# Designing a minibinder for arsenate reductase

The target is arsenate reductase from Actinomycetes.

Target sequence: MGQTTNGGTASWVPDSCTLPTVQVPLRLAEFDGFLGACARTVDRVDEHTVRIALDADAQVAARAADLATRESSCCSFFTFTVTATGGDLALTIQVPDGYVPVLDALASRATAVMRA

Starting binder: PPRRRLRLVAPETYIDADGRRRRHRATEDSEGDSLPARAFRLARGLPTAAERAAAVARYALEAARELSSLQRGYTLTVTIQALN

Predicted structure:
């Protein structure tokens, strides 16, 4: 292959992702802190969907929606859904085709943060 | 800044303990507002989209708890999606 390699290792980005590296790590760090404190389970519902069960508390619901809104301004391919069913609370994260590897990375990070 | 959509979806109906489909009559307040209208009214004065989404989500959890004492499995859904 005659292509020159211009790739540095200035940041950690999944190969399938074209997101700004600086913004993604900062946003995910805030999500990591939130998930470590409030998440109970992470389930891969399907290829395009992750569901995160949360402590059912009003401040947790508020924080999840706050973070989701701020993240969606930067990473428009995410759809965030906060679902309240009786006394249960969940955050669902969905991506379209082309962003499944980003969701894979997110799910792996969420699982690791909760188990740490 | 990218445009964002905040939606609160309350089911128009639910399945009661007898298995019958019913309307969400218990979701109206003393002013006659539907549950979504009530949620957005409560968030109206807040300055940022994130603060409004937070207020709506808090309200949704509190409402779902209250309504679940009347029938099991009452679900409220808040969706946050960036517009292209």
């Amino acid at each position: 292959m005659g292509q020159t390699t211009n790739g540095g290792t200035a940041s950690w980005v999944p190969d399938s992702c074209t997101l700004p590296t600086v913004q993604v790590p900062l946003r995910l760090a805030e999500f990591d802190g939130f998930l470590g404190a409030c998440a109970r389970t992470v389930d891969r519902v399907d290829e395009h969907t992750v569901r995160i069960a949360l402590d059912a508390d009003a401040q947790v619901a508020a924080r999840a929606a706050d973070l989701a809104t701020r993240e969606s301004s930067c990473c428009s391919f995410f759809t965030f859904t906060v679902t309240a069913t009786g006394g249960d609370l969940a955050l669902t994260i969905q991506v379209p085709d082309g962003y499944v590897p980003v969701l894979d990375a997110l799910a792996s990070r969420a699982t690791a943060v909760m188990r740490a | 800044p990218p445009r964002r959509r905040l939606r609160l979806v309350a089911p128009e109906t639910y399945i009661d303990a007898d298995g019958r489909r019913r309307r969400h009559r218990a979701t109206e307040d003393s002013e006659g507002d539907s549950l979504p209208a009530r949620a957005f009214r409560l968030a109206r004065g807040l300055p940022t989209a994130a603060e409004r989404a937070a207020a709506v989500a808090r309200y949704a959890l509190e409402a779902a708890r209250e309504l679940s004492s009347l029938q099991r499995g009452y679900t409220l859904t808040v969706t946050i999606q960036a517009l292209n």

Every structure here is predicted, and every binding outcome is computed from those models rather than measured.

## The binder's second helix and third strand

What happens with Arg65Tyr, which replaces a binder helix residue that hydrogen-bonds to the backbone of target Ala56? Computed binding goes down sharply, and the variant cannot be placed reliably on the target. A rigid tyrosine probably cannot reproduce the bond made by the long, flexible arginine. The starting design remains the parent, the best design so far, on which each step builds.

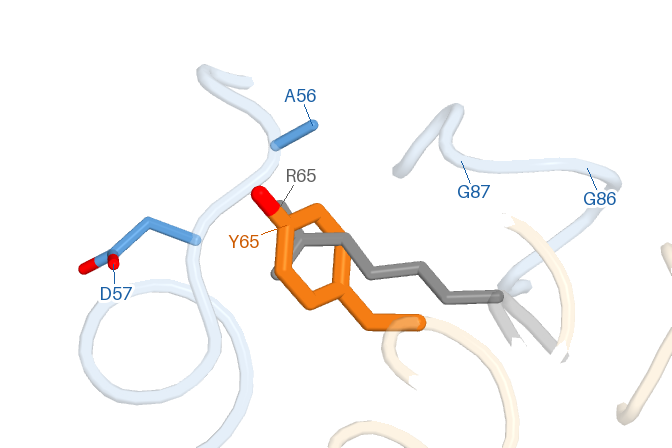
Arg65Tyr near target Ala56, Asp57, Gly86 and Gly87, with the old side chain gray, the new one orange and the target's residues blue. In every panel, a dashed line is a polar contact in that particular model; some don't hold up in repeat predictions, and the text doesn't count them.

How does the binder fare with Arg58His and Leu76Val? Its Arg58 rests against target Ala58 and Ala62, while its Leu76 pairs backbone to backbone with target Ala84. The result is a large predicted loss, with no dependable model of the complex. Both side chains get shorter, which may cost packing, but their effects cannot be separated.

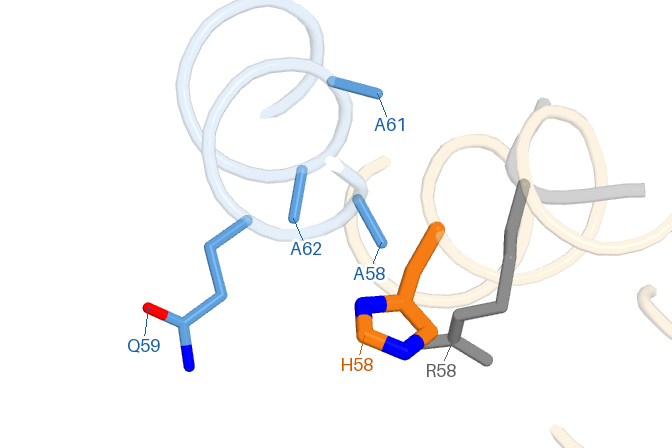
Arg58His beside target Ala58, Gln59, Ala61 and Ala62.

What about Leu76Trp with Gln81Ser, at strand positions that hydrogen-bond to target Ala84 and Thr79, respectively? This variant ranks lower. Trp76 keeps the backbone bond, but Ser81 merely touches target Thr79. Serine may be too short to bond there, though the bulky tryptophan could also contribute.

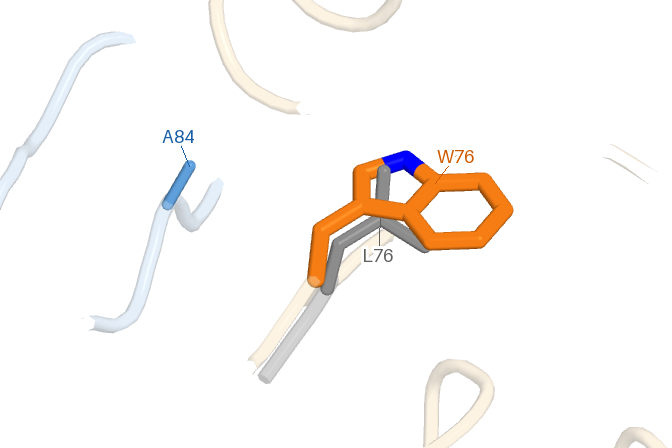
Leu76Trp next to target Ala84.

What do two rings on the strand, Thr75His and Thr77Trp, do? Binder Thr75 hydrogen-bonds to target Thr85, and binder Thr77 lies against target Thr81. Computed binding goes down. His75 touches Thr85 without bonding, Trp77 spans target Thr81 and Thr83, and binder Ile80 loses contact with target Ala68. The wider coverage apparently fails to repay these losses.

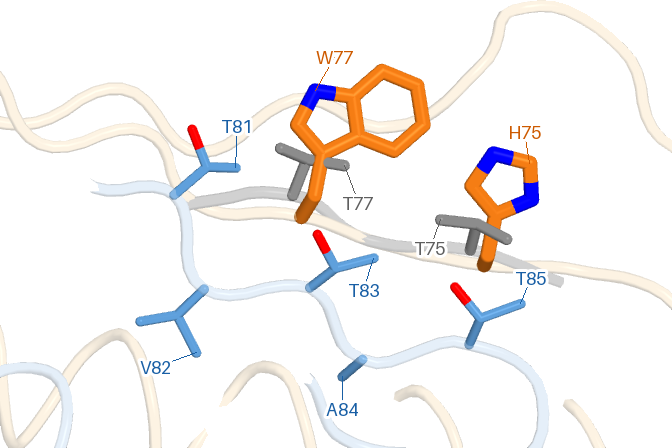
Thr75His and Thr77Trp along target residues Thr81 to Thr85.

Where do Tyr74Leu and Thr75Leu leave the design? Binder Tyr74, in the loop before the strand, shares a backbone hydrogen bond with target Gly86, and its neighbor bonds to target Thr85. The pair ranks far lower, and its position on the target is uncertain. Leucine has no hydroxyl, so losing polar groups at the strand's entrance is a plausible cause.

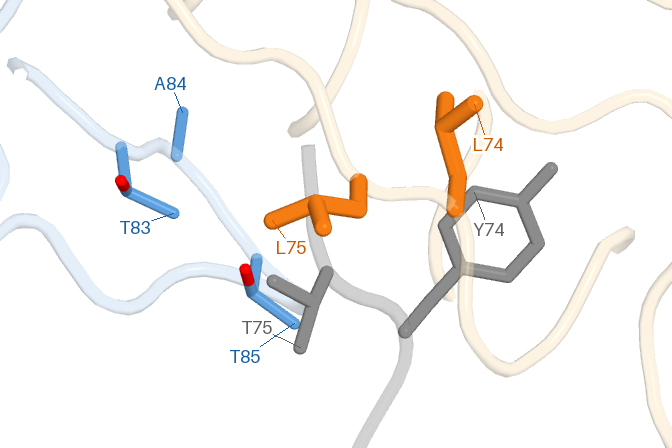
Tyr74Leu and Thr75Leu near target Thr83, Ala84 and Thr85.

What follows from Ala54Leu and Ser68Ala on the helix? Binder Ala54 sits against target Ala62 and Asp66, and binder Ser68 meets target Gly86. A large predicted loss follows, with no trustworthy bound arrangement. Leucine may wedge the two helices apart, although this step does not isolate it.

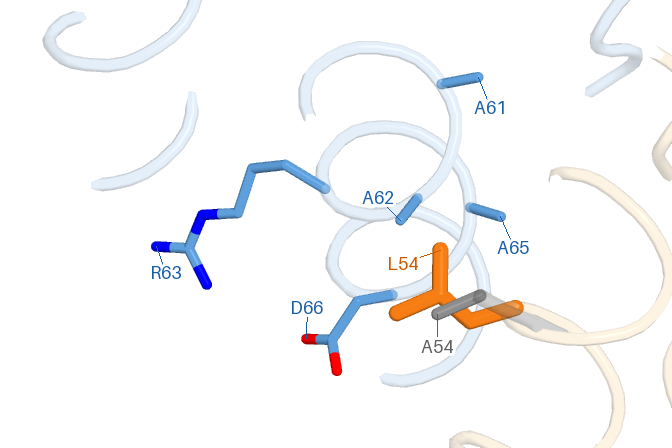
Ala54Leu, overlaid on the parent's pose, near target Ala62, Ala65 and Asp66.

## Hydrophobic side chains at the interface

Does branching matter in Leu61Ile? Binder Leu61 contacts target Asp57, Ala58, Ala61 and Ala84. The swap ranks lower. Ile61 keeps the three alanines but trades Asp57 for target Leu89. Since the two side chains are the same size, shape is the likely issue: isoleucine branches nearer the backbone and suits a helix less well.

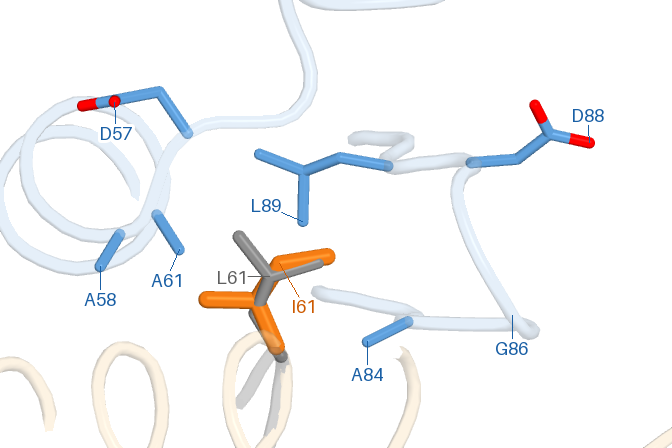
Leu61Ile among target Asp57, Ala58, Ala61, Ala84 and Leu89.

How does the strand respond to Leu76Tyr and Ile80Leu? Binder Leu76 pairs with target Ala84, while binder Ile80 pairs with target Phe80 and nestles against target Ala65, Ala68 and Thr69. Computed binding goes down. Tyr76 only grazes target Ala84 through Gly86, and Leu80 leaves its partners to bond with the backbone of target Val82. The binder's helix also loses some packing. The strand seems to have slipped out of register, and either swap could be responsible.

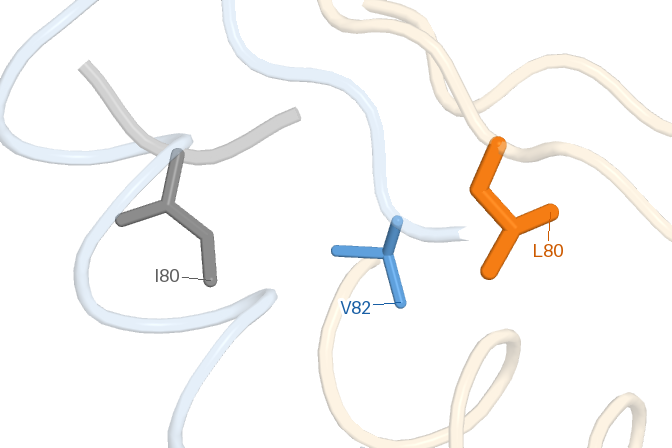
Ile80Leu by target Val82, with the parent overlaid on the new pose.

What does one extra carbon do in Val78Leu, where the binder's backbone pairs with target Val82? It brings a predicted gain, and this variant becomes the parent. The backbone bond persists, and binder Gln81 gains packing against target Thr79. Leucine may fill the space beside the strand better, though its own contacts show no change that explains the gain.

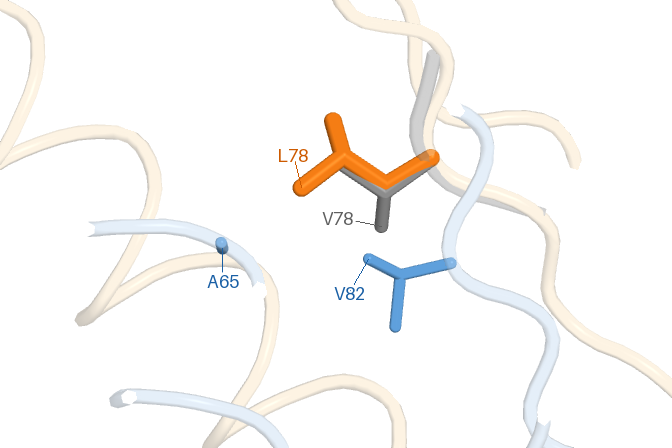
Val78Leu near target Ala65 and Val82.

## The helix face and nearby loops

How does this parent take Arg65Val with Tyr74Leu? The old residues hydrogen-bond to the target backbone at Ala56 and Gly86, respectively. Computed binding drops steeply, leaving no reliable complex to inspect. Valine's side chain cannot make arginine's bond, but Tyr74Leu also appears in an earlier large loss, so both remain suspects.

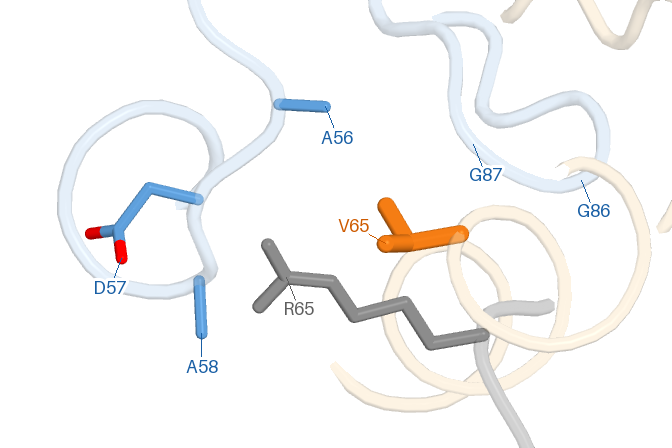
Arg65Val, overlaid on the parent's pose, near target Ala56, Asp57, Gly86 and Gly87.

What if Ala54Leu is paired with Arg4Asn? In this parent, binder Ala54 touches target Ala62 and binder Arg4 touches target Thr69. The variant ranks far lower and has no convincing placement. Two large losses now share Ala54Leu, which suggests, without proving, that this position needs a small side chain.

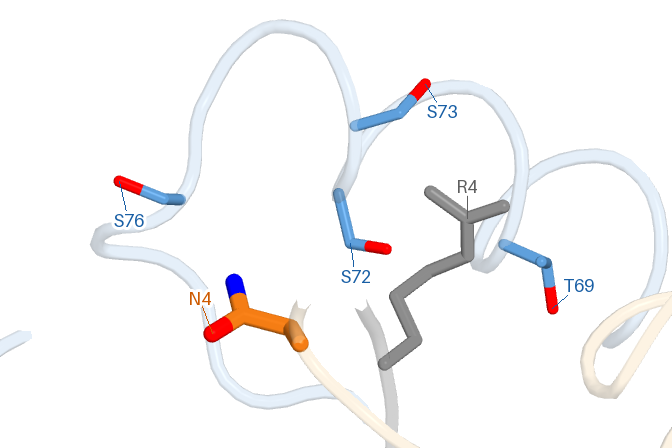
Arg4Asn, overlaid on the parent's pose, near target Thr69, Ser72, Ser73 and Ser76.

What comes of Glu51Ala and Leu61Tyr? Binder Glu51 just brushes target Asp66, and binder Leu61 lies among target Asp57, Ala58, Ala61 and Ala84. Computed binding goes up, so both swaps enter the parent. Tyr61 contacts target Ala56, Asp57, Ala58 and Ala84, and takes over the hydrogen bond to the Ala56 backbone from binder Arg65. A ring that both packs and bonds may be the advantage, but removing a negative charge near Asp66 could also help.

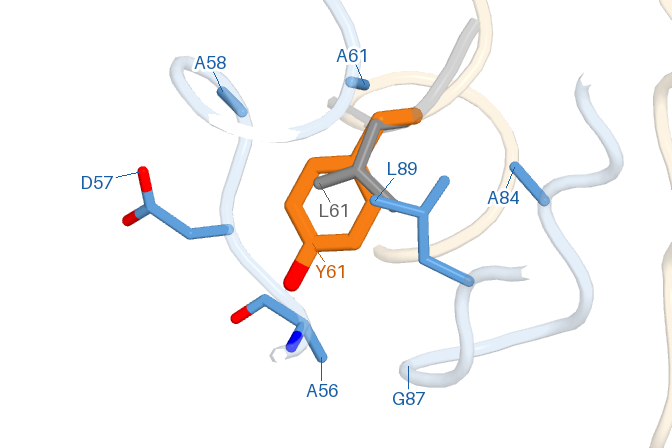
Leu61Tyr among target Ala56, Asp57, Ala58, Ala61 and Ala84.

How do Ala49Asn and Arg58Tyr compare with the parent? Binder Ala49 skims target Thr69, while binder Arg58 now touches target Ala58 and hydrogen-bonds to target Gln59. The predicted loss is large. Asn49 stays marginal, and Tyr58 lies against target Ala58, Gln59 and Ala62 without the bond. Binder Ala54 gains target Asp66, but binder Arg4 and Tyr74 lose their links to target Thr69 and Gly86. Together with the Arg58His step, this hints that rings substitute poorly for arginine here, though neither is tested alone.

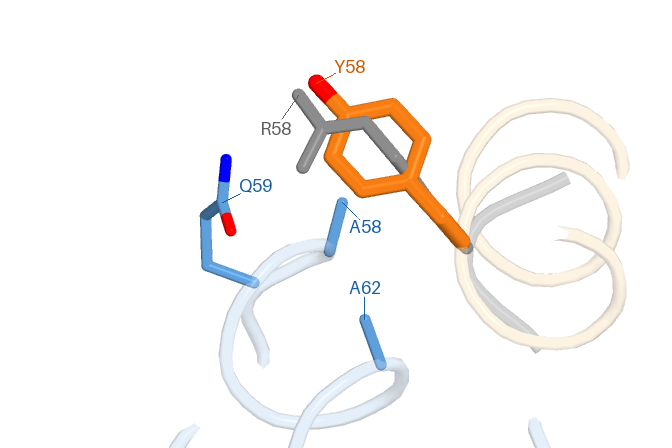
Arg58Tyr beside target Ala58, Gln59 and Ala62.

Do Arg3Pro and Pro11Glu matter, given that neither binder position has a lasting contact with the target? The pair ranks far higher and is carried forward. The new residues make no stable contact either, but binder Leu6 now meets target Ser72, binder Arg4 moves from target Thr69 to Ser76, and binder Tyr74 shifts its backbone bond from target Gly86 to Thr85. The effect is probably indirect: proline can stiffen a loop, and removing one from the first strand may regularize it.

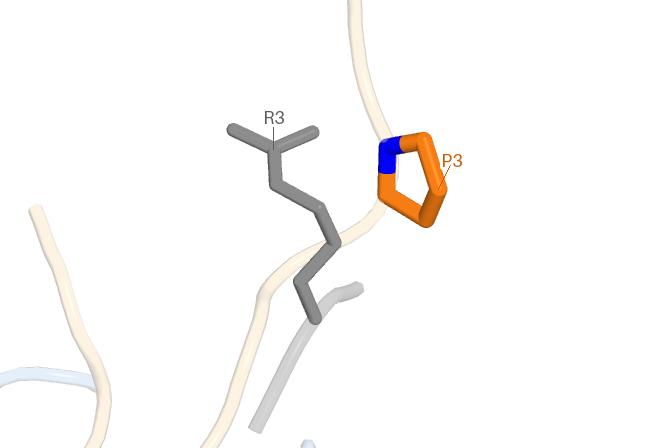
Arg3Pro, with the parent overlaid on the new pose and no target residue close enough to draw.

What is the effect of Ala50Lys with Tyr74Gln? Binder Ala50 faces target Asp66, Thr69 and Arg70, and the backbone of binder Tyr74 bonds to target Thr85. Computed binding is about level, so the parent stays. Lys50 keeps the same neighbors, Gln74 bonds to the backbone of target Gly86, and binder Ala53 and Thr75 lose some packing. Any attraction between lysine and Asp66 may be offset by the nearby positive charge of Arg70.

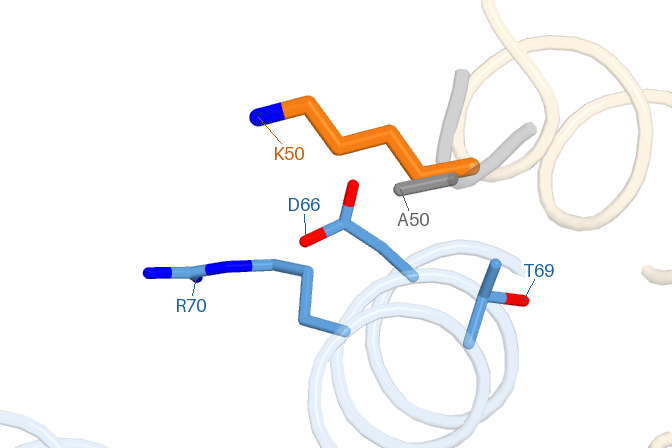
Ala50Lys facing target Asp66, Thr69 and Arg70.

## The paired strand and the interface rim

How do Leu78Tyr and Thr79Ser play out? Binder Leu78 pairs with target Val82, and binder Thr79 hydrogen-bonds to target Thr81. Computed binding goes far down. Both bonds survive, but Tyr78 now presses on target Ala65, while binder Ile80 loses target Ala65 and Ala68. The ring probably crowds Ile80 off the target's helix, although serine's weaker preference for strands may contribute.

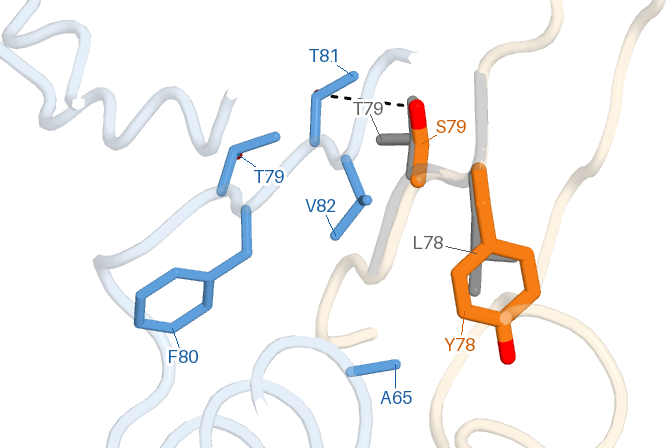
Leu78Tyr and Thr79Ser near target Ala65, Thr79, Phe80, Thr81 and Val82.

What happens when two arginines go, in Arg4Ser and Arg65Met? Binder Arg4 touches target Ser76, and binder Arg65 now has no consistent partner. The ranking hardly moves, and neither swap is kept. Ser4 loses the contact, while Met65 reaches target Gly87. Unlike in earlier steps, Arg65 appears dispensable, probably because binder Tyr61 now supplies the bond to target Ala56.

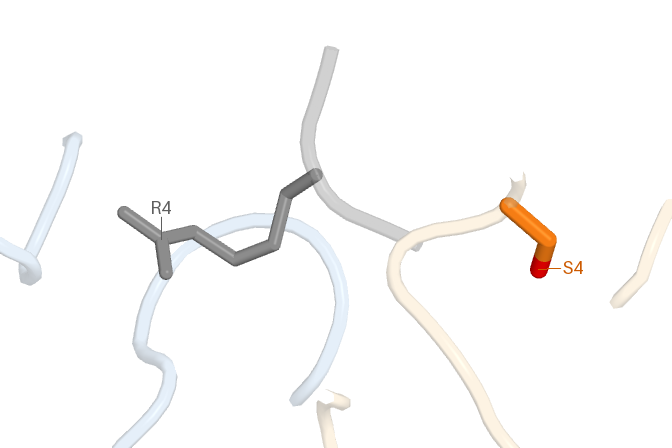
Arg4Ser, with the parent overlaid on the new pose and no target residue within drawing range.

Do Ala60Leu and Leu76Met shift the ranking? Binder Ala60 makes no sustained target contact, and binder Leu76 pairs with target Ala84. There is no clear predicted gain or loss, and the parent stands. Leu60 finds no partner and Met76 preserves the pairing, as might be expected of a bond between backbones.

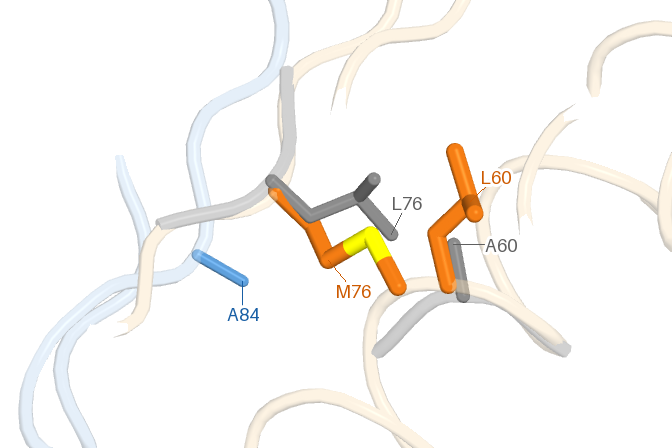
Ala60Leu and Leu76Met, shown with target Ala84.

And what of Leu76His with Thr79Val, at binder positions that hydrogen-bond to target Ala84 and Thr81, respectively? Computed binding is essentially unchanged, and the parent is retained. His76 keeps the backbone bond, while Val79 rests against Thr81 without bonding. Valine resembles threonine in shape, which may matter more here than the hydroxyl.

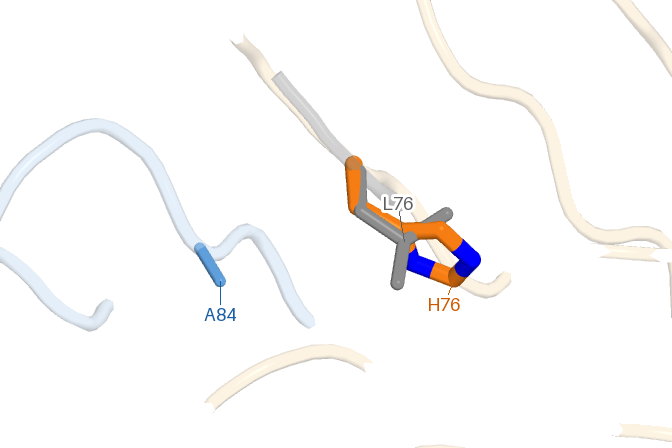
Leu76His next to target Ala84.

## The whole interface

The best design carries Arg3Pro, Pro11Glu, Glu51Ala, Leu61Tyr and Val78Leu. It ranks far higher than the start, and its interface is predicted with confidence.

Its sequence: PPPRRLRLVAEETYIDADGRRRRHRATEDSEGDSLPARAFRLARGLPTAAARAAAVARYAYEAARELSSLQRGYTLTLTIQALN

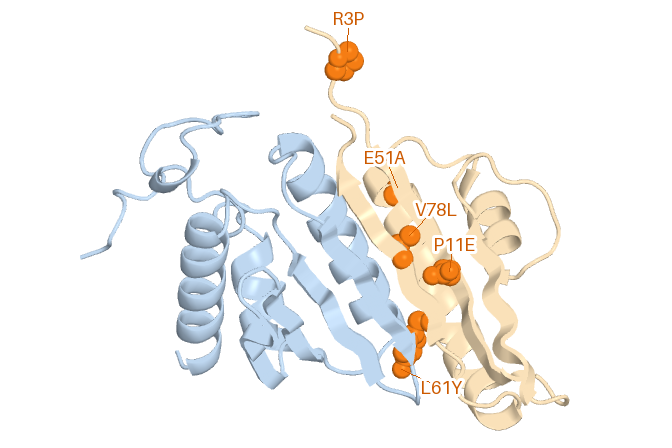
The final complex, with the target pale blue, the binder pale orange and side chains that differ from the start as orange spheres.

The predictions favor a binder strand whose positions 76, 78 and 80 pair with the backbone of target Ala84, Val82 and Phe80. Leucine is preferred to valine at 78, and isoleucine at 80 reaches the target's helix. Polar Thr75 and Gln81 on the binder add bonds to target Thr85 and Thr79. Binder position 76 accepts leucine, methionine or histidine, whereas valine, tryptophan and tyrosine appear there only in lower-ranking pairs.

On the binder's helix, the models favor a small alanine at 54, arginine at 58, and a side chain that bonds to the backbone of target Ala56, a role Tyr61 fills in the best design. Away from the contact surface, binder Pro3 and Glu11 are favored as a pair.

The predictions argue against isoleucine at binder position 61 and against leaving target Ala56 without a partner. Less certainly, since the evidence comes from paired swaps, they also disfavor bulk at binder position 54, leucine at 74 or 80, and rings at 58, 75, 77 or 78.